The target is large ribosomal subunit protein uL14m: MIQLKTMLNCIDNSGAAVVECAKVLKMKRHAKIGDRIIVVVQKQRNFSESGPGASVSTSAANKVRRGDIRHAVVVRTVKKLQRPDGSVVKFDDNACVLINKAGEPIGTRLNGVVGTELRKMKWSKILSLAPMHL

The starting binder is a nanobody: EVQLVESGGGLVQPGRSLTLSCAASGFTFKDSLMGWYRQAPGKQRELVAAIHESHGVLIDSVRGRFTISRDNAKNSIYLQMNSLRPEDTALYYCARFDFESDSSGPDIYWGQGTQVTVSS

Backbone model:
Amino acid sequence: MIQLKTMLNCIDNSGAAVVECAKVLKMKRHAKIGDRIIVVVQKQRNFSESGPGASVSTSAANKVRRGDIRHAVVVRTVKKLQRPDGSVVKFDDNACVLINKAGEPIGTRLNGVVGTELRKMKWSKILSLAPMHL
Amino acid sequence: EVQLVESGGGLVQPGRSLTLSCAASGFTFKDSLMGWYRQAPGKQRELVAAIHESHGVLIDSVRGRFTISRDNAKNSIYLQMNSLRPEDTALYYCARFDFESDSSGPDIYWGQGTQVTVSS
């Protein structure tokens, strides 16, 4: 479960690499896959600009920087999760995707796996952008 | 209206400590996300710490040296700054984050700032 001070990997191309949970929304003390949180960007990605057309990033207005505070959706957790079919899943890390207040991803691409629990929470855009659901 | 009044800044020697205070009014304090920013001469304003309830988040450069706290009875937040270094010299601003109207990040309400100078 995600709680205050939990570090998460940001898997989108918004410019954030590692974020820290500053608030769990909806009066919850802990966040699970599909929950919205407020994060502080602790590390931003280094973009290497090499070759024509190789770099893809959001516009300067949408690019996040270290110290920014943003909405995020939890997409992976290291905490074991028992699913209704009796199976148990855990991920190797905690991960999130940055969103705006309206719930739209700030980035245009996701890298890696997201939990299928996002479907119940109707995170359709995140699911469509993710290369794999587990 | 939101009002934030900082105090506690000053001139100190390296290695010493200061406590900054911020008194807040004009909003529901208990559940608010608040924090401290700083702006060194010639640099952009940067986040130092944020706090919600009793749990603070700090940037890496001050982790282990600074602590953020809050007192709901006094509608105040505090920044305890230990082991101060010359690079901590800056104007320190209290901030309140408002997520009501922003599509990609919060509106931020600022205080007037309190100067901290760390010099031998």

The site is a patch of target strands, with hydrophobic Ala22, Ile38, Val40 and Ile69 among charged neighbours. The nanobody sets CDR2 against the target's Glu20 to Lys23 stretch and CDR3 against target Ile69 and Lys101, while its framework Gln44 and Arg63 reach target Arg65 and Glu20. Numbering is sequential along each chain, not an antibody scheme, and residues are the binder's unless marked as the target's. All structures and binding changes here come from prediction, not measurement.

The first mutant is Ser103→Gly, at a CDR3 serine that hydrogen-bonds to target Lys101, backbone to backbone. What it does, basically, is leave predicted binding as it was. Glycine only grazes target Lys101 and Ala102, and Ser104 loses its bond to target Arg70, so these bonds seem to matter little here. The starting sequence remains the working design.

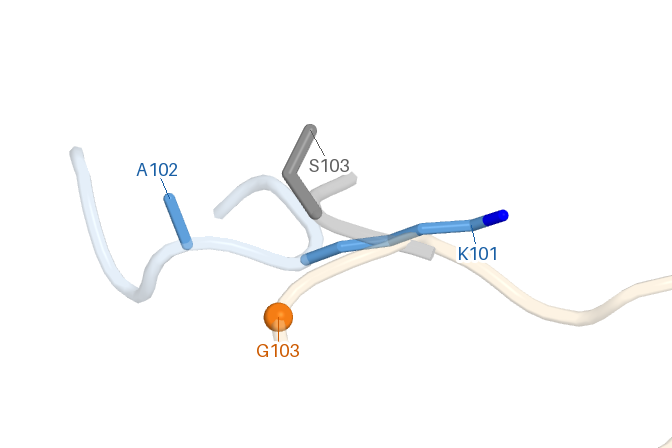
Ser103→Gly near target Lys101 and Ala102, with the old binder overlaid on the new pose, the old side chain gray, the new residue orange and the target blue. Throughout, dashed lines are the polar contacts of just the one model drawn; only those that persist from model to model count as bonds in the text.

His55→Asn + Leu58→Ile alters CDR2, where His55 rests on target Leu4 and the Leu58 backbone bonds to target Gln42. The predicted call: better. Both contacts survive, Ile59 now meets target Arg66, and the Asp60 backbone bonds to target Gln42. The segment probably seats more snugly, through either substitution or both. The pair enters the working design.

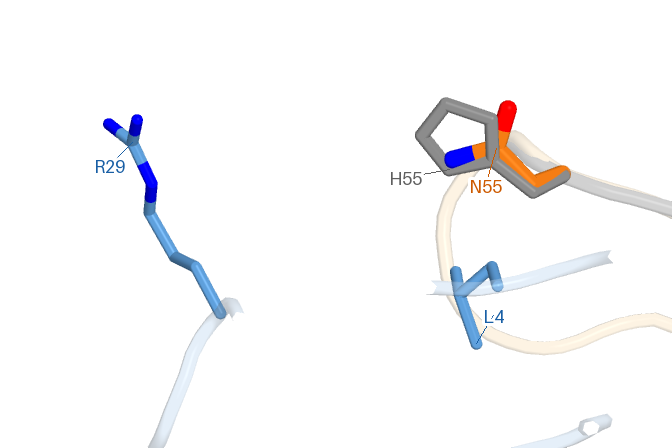
His55→Asn with target Leu4 and Arg29.

Val57→Lys + Ile59→Trp + Ser104→Glu replaces a valine lying on target Glu20, Ala22 and Val40, an isoleucine against target Arg66, and a serine currently without a steady partner. This mutant is predicted to bind far worse. No reliable pose emerges, though charge at the valine's partly hydrophobic seat or bulk at 59 could be responsible.

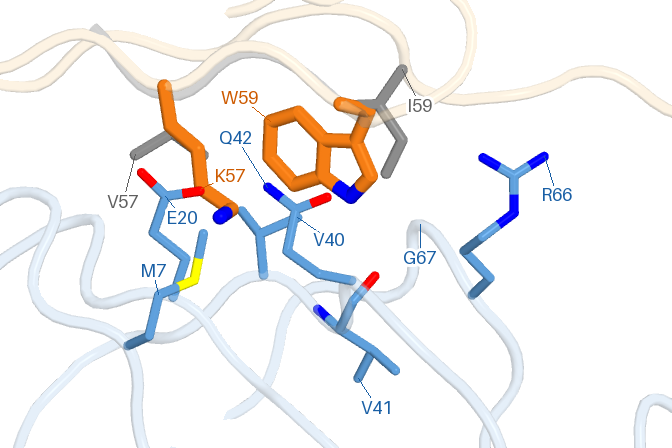
Val57→Lys + Ile59→Trp laid onto the earlier pose, near target Glu20, Val40 and Arg66.

In CDR1, Leu33 brushes target Ala22, Ile38 and Ile69; in CDR3, Asp102 brushes target Lys101. Where Leu33→Tyr + Asp102→Tyr is made, computed affinity falls steeply. The binder cannot be placed with confidence, so crowding of the hydrophobic patch by Tyr33 is only a guess.

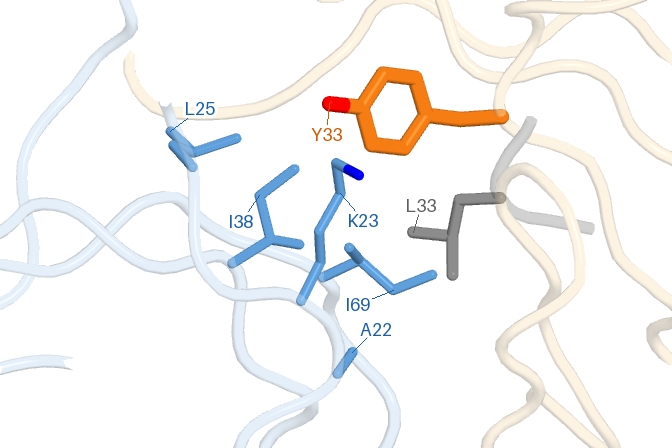
Leu33→Tyr with target Ala22, Ile38 and Ile69.

Ser54→Asp + Glu100→Arg + Ser103→Arg changes two serines with no stable contact in the working design and a glutamate grazing target Lys101. After these substitutions, the binder is expected to hold tighter. The new residues hardly touch the target, but His52 gains a hydrogen bond to target Lys23, Asn55 bonds to the backbone of target Ala22, and Phe99 reaches target Arg70. The benefit looks indirect, and all three are carried forward.

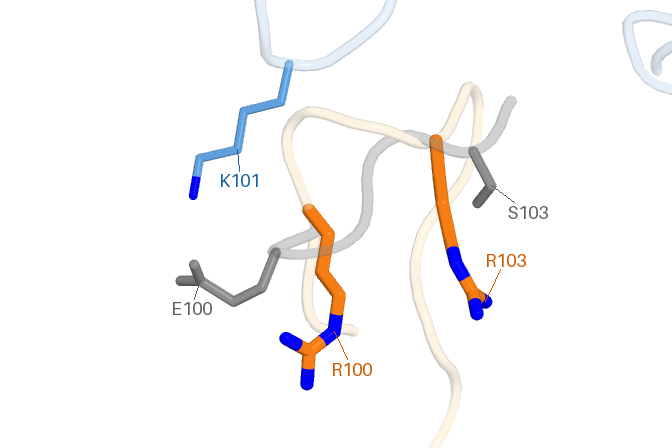
Glu100→Arg + Ser103→Arg near target Lys101, with the old binder overlaid on the new pose.

Ser101→Tyr + Gly105→Glu enlarges residues that skim target Asn100 to Ala102 and target Ile69 and Arg70, respectively. Relative to the working design, it weakens the modelled association. Yet Tyr101 now lies against target Ala102, Glu105 against target Arg70, and Ser104 against target Asn100. The added contacts do not explain the loss.

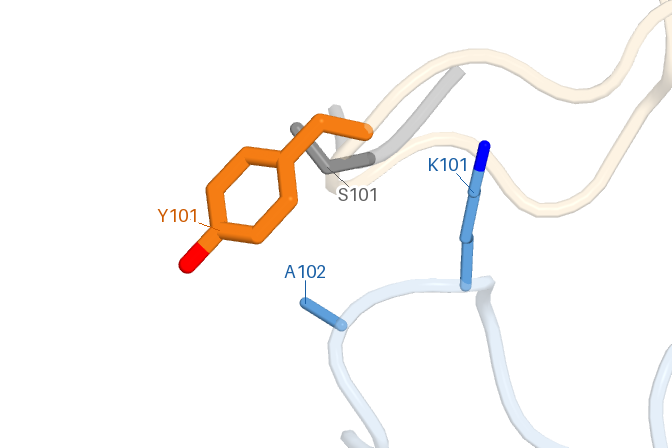
Ser101→Tyr with target Lys101 and Ala102.

Val57→Ala + Ser101→Tyr repeats that tyrosine and shortens the valine on target Glu20, Ala22 and Val40. What this does is sharply reduce predicted binding, leaving no dependable pose. Since the previous Tyr101 mutant suffered less, lost packing at 57 is the likelier cause.

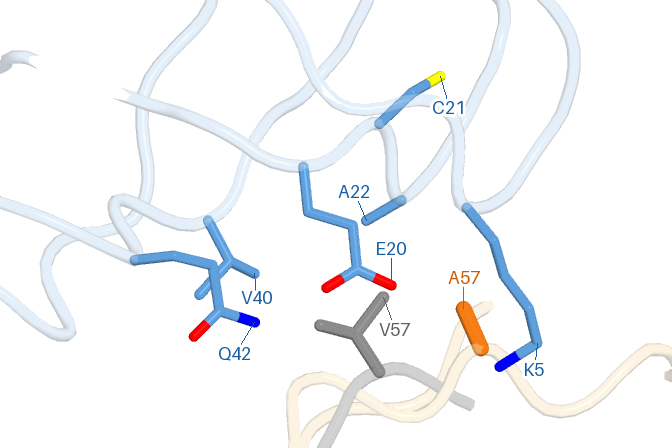
Val57→Ala laid onto the earlier pose, near target Glu20, Ala22 and Val40.

Next is Phe99→Ile + Arg100→Gly. Phe99 spans target Ile38, Ile69, Arg70 and His71, and its backbone bonds to target Lys101, which Arg100 just reaches. The computed call: far worse. Ile99 retains only target Ile38, Asn55 loses its bond to target Ala22, and Ser104 leaves target Ile106. Isoleucine probably cannot cover the ring's footprint, and glycine may loosen the loop.

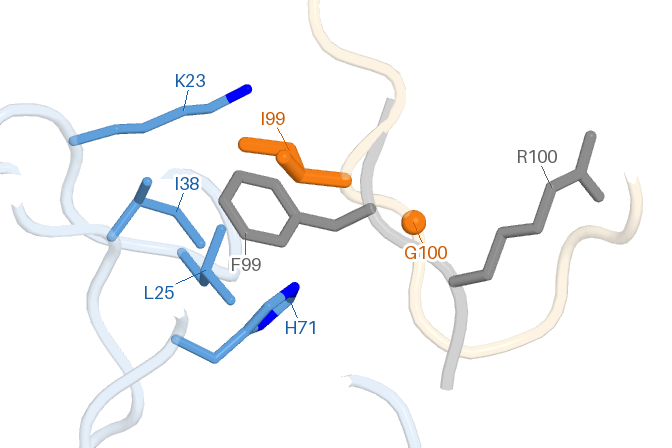
Phe99→Ile + Arg100→Gly near target Ile38 and His71, with the old binder overlaid on the new pose.

Ile58→Thr + Ser104→Ile changes residues whose backbones bond to target Gln42 and Arg70, respectively; the serine also touches target Ile106. The mutant binds worse in the prediction. Those contacts persist and Ile104 adds target Asn62, but Asp60 now sits near target Glu20, where repulsion between the acids may outweigh the gain.

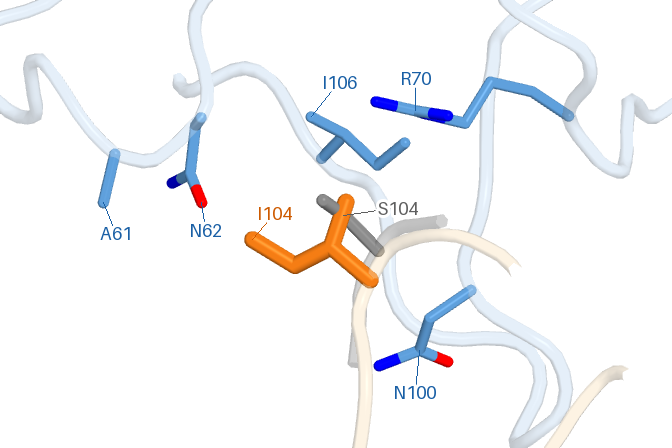
Ser104→Ile with target Asn62, Arg70 and Ile106.

Asn55 touches target Leu4 and bonds to the backbone of target Ala22, while Phe97 leans on target Ile69. With Asn55→Leu + Phe97→Tyr, predicted affinity drops heavily. Both packing contacts remain, but leucine cannot make the hydrogen bond. Asp60 also loses target Gln42, though the Asp31 backbone picks up target Lys23. Weaker anchoring around CDR2 is plausible, as is a cost from the tyrosine hydroxyl.

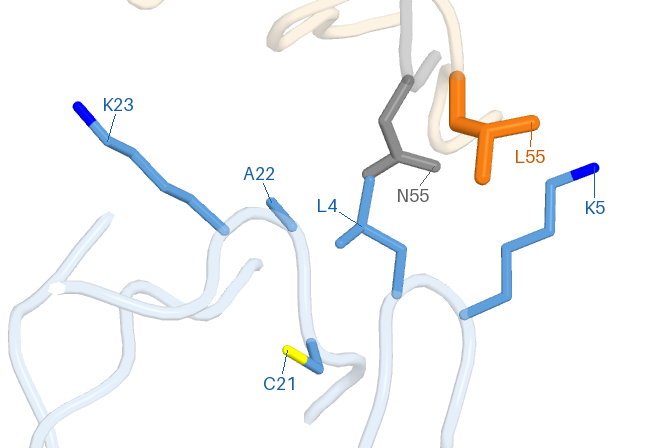
Asn55→Leu with target Leu4, Lys5 and Ala22.

Ser101→Ile + Ser104→Gly replaces the serine skimming target Asn100 to Ala102 and the one engaging target Arg70 and Ile106. Afterwards, the binder is expected to hold more loosely. Ile101 finds no steady partner, and Gly104 keeps only the backbone bond to target Arg70. These modest changes leave the cause unclear, though loop flexibility may contribute.

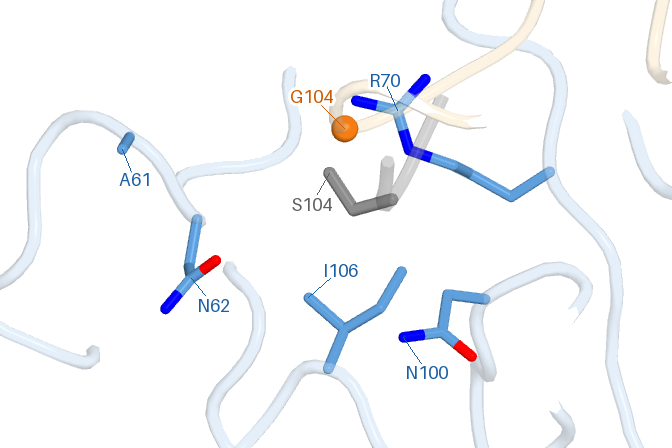
Ser104→Gly with target Arg70 and Ile106.

His52→Gln + Gly56→Tyr + Phe99→Trp alters the histidine bonded to target Lys23, a glycine whose backbone bonds to target Lys5, and the ring across target Ile38 and Ile69 to His71. Against the working design, it greatly weakens the predicted association. There is no trustworthy pose to inspect; extra bulk at 56 or 99 may simply not fit.

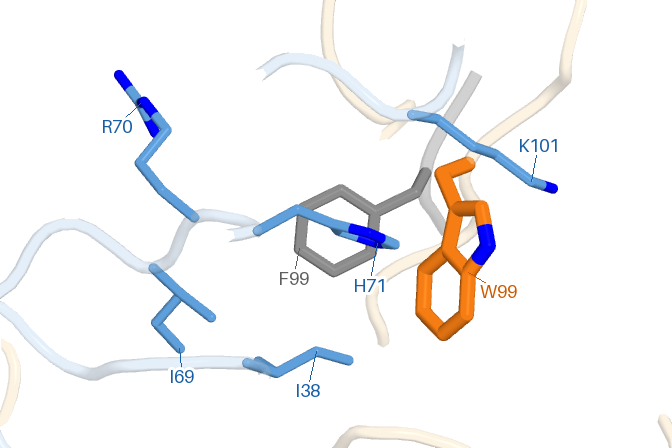
Phe99→Trp laid onto the earlier pose, near target Ile38, Ile69 and His71.

His52→Phe changes that histidine alone, which both rests on and bonds to target Lys23. What it does is boost predicted binding. Phe52 lies on target Ala22, Ile38, Val40 and Ile69, so burial of this hydrophobic patch is the likely gain. Glu53 now forms a salt bridge with target Lys23 and Asn55 bonds to target Lys5, while Phe99 gives up target Ile38. Phe52 joins the working design.

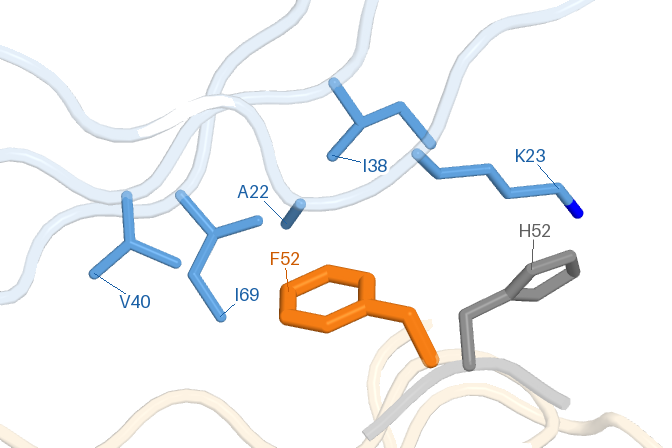
His52→Phe with target Ala22, Lys23, Ile38, Val40 and Ile69.

Phe97→Val + Ser104→Asp shrinks the residue on target Ile69 and puts an acid where serine meets target Arg70 and Ile106. The predicted call: about the same. Val97 still reaches target Ile69, Asp104 keeps the backbone bond but leaves target Ile106, and Phe99 regains target Ile38. Neither the ring at 97 nor the serine's packing appears essential. The working design is unchanged.

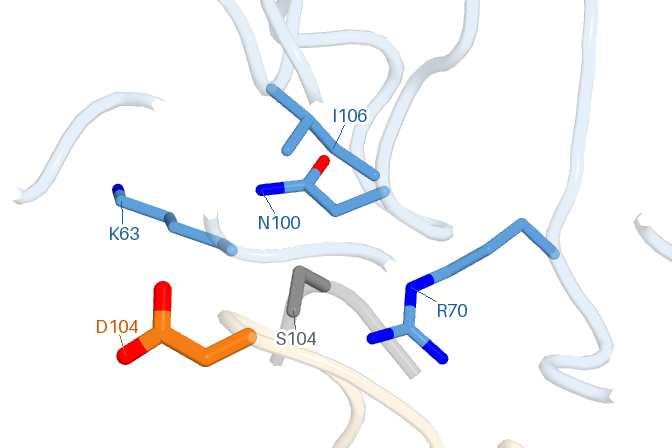
Ser104→Asp with target Lys63, Arg70 and Ile106.

Phe99→His + Arg100→Gln replaces the ring now covering target Ile69, Arg70, His71 and Lys101, and the arginine grazing that lysine. This mutant is modelled to bind far worse. His99 holds only target Ile38 and Ser104 slips off target Ile106, although the Gln100 backbone bonds to target Lys101. A smaller, polar ring seems a poor stand-in for phenylalanine.

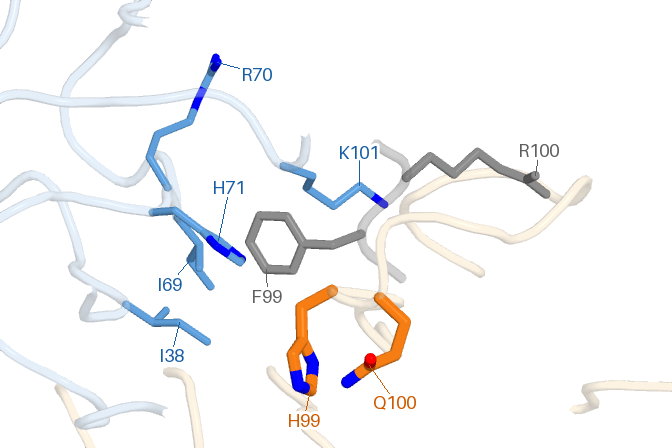
Phe99→His + Arg100→Gln with target Ile38, Ile69, His71 and Lys101.

Arg100 lightly touches target Lys101, as Pro106 does target Ile69 and Arg70. Where Arg100→Leu + Pro106→Ser is made, computed affinity slips. Neither new residue keeps a steady contact, Phe99 loses target Arg70, and Ser104 loses target Ile106. One or both of the old residues may help shape CDR3 for their neighbours.

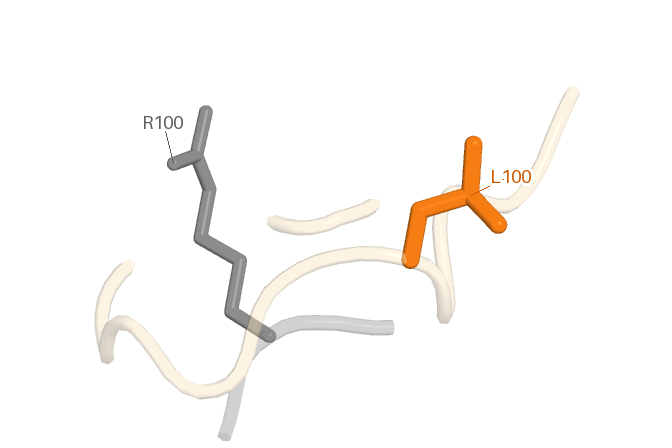
Arg100→Leu, with the old binder overlaid on the new pose and no target residue near enough to draw.

Val57→Phe + Ile59→Met + Phe99→Asn changes the valine on target Glu20, Ala22 and Val40, an isoleucine loosely near target Arg66 and Gly67, and the ring across target Ile69 to His71. After this, the binder is predicted to hold far more loosely. The pose shifts: Phe57 trades target Val40 for Lys5, Met59 settles on target Arg66 and Gly67, and Asn99 and Phe52 move to target Lys23. Phe52 leaves most of the hydrophobic patch, which a new salt bridge from Asp98 to target Lys101 apparently cannot offset.

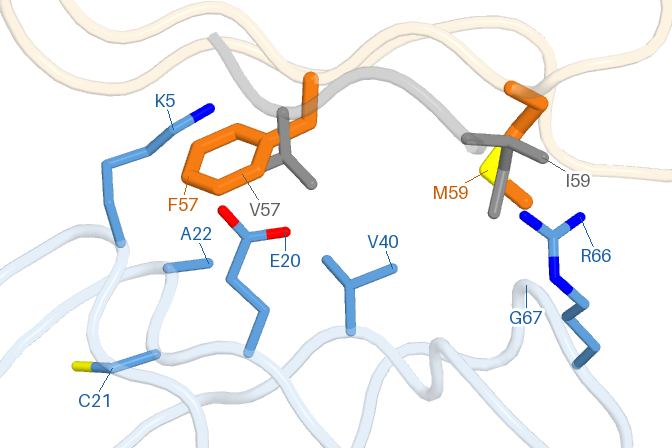
Val57→Phe + Ile59→Met with target Lys5, Glu20, Ala22, Arg66 and Gly67.

The best design carries His52→Phe + Ser54→Asp + His55→Asn + Leu58→Ile + Glu100→Arg + Ser103→Arg. It is predicted to bind far better than the start, with moderate confidence in its interface. Its sequence is: EVQLVESGGGLVQPGRSLTLSCAASGFTFKDSLMGWYRQAPGKQRELVAAIFEDNGVIIDSVRGRFTISRDNAKNSIYLQMNSLRPEDTALYYCARFDFRSDRSGPDIYWGQGTQVTVSS

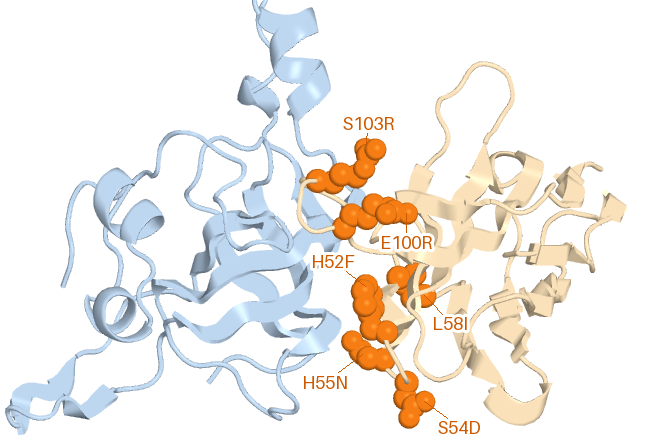
The whole final complex, with the target pale blue, the binder pale orange and the substituted side chains as orange spheres.

The predictions favor a close-fitting hydrophobic core: Phe52 on target Ala22, Ile38, Val40 and Ile69, Val57 beside it, and Phe99 across target Ile69 to His71. Only the benefit of Phe52 is isolated, but every mutant altering 57 or 99 fares far worse, always with other substitutions present.

Around that core they favor polar partners: Asn55 for target Lys5 and the Ala22 backbone, Glu53 for target Lys23, Arg63 for target Glu20, and Gln44 for target Arg65. Positions 56, 58, 60 and 104 add backbone bonds, and 97 can apparently take a smaller hydrophobic residue. The predictions argue against resizing 57 or 99 or making them polar, and more tentatively against bulk at 33 or 56, a hydrophobic residue at 55, or large side chains at 101, where extra contact brings no computed gain.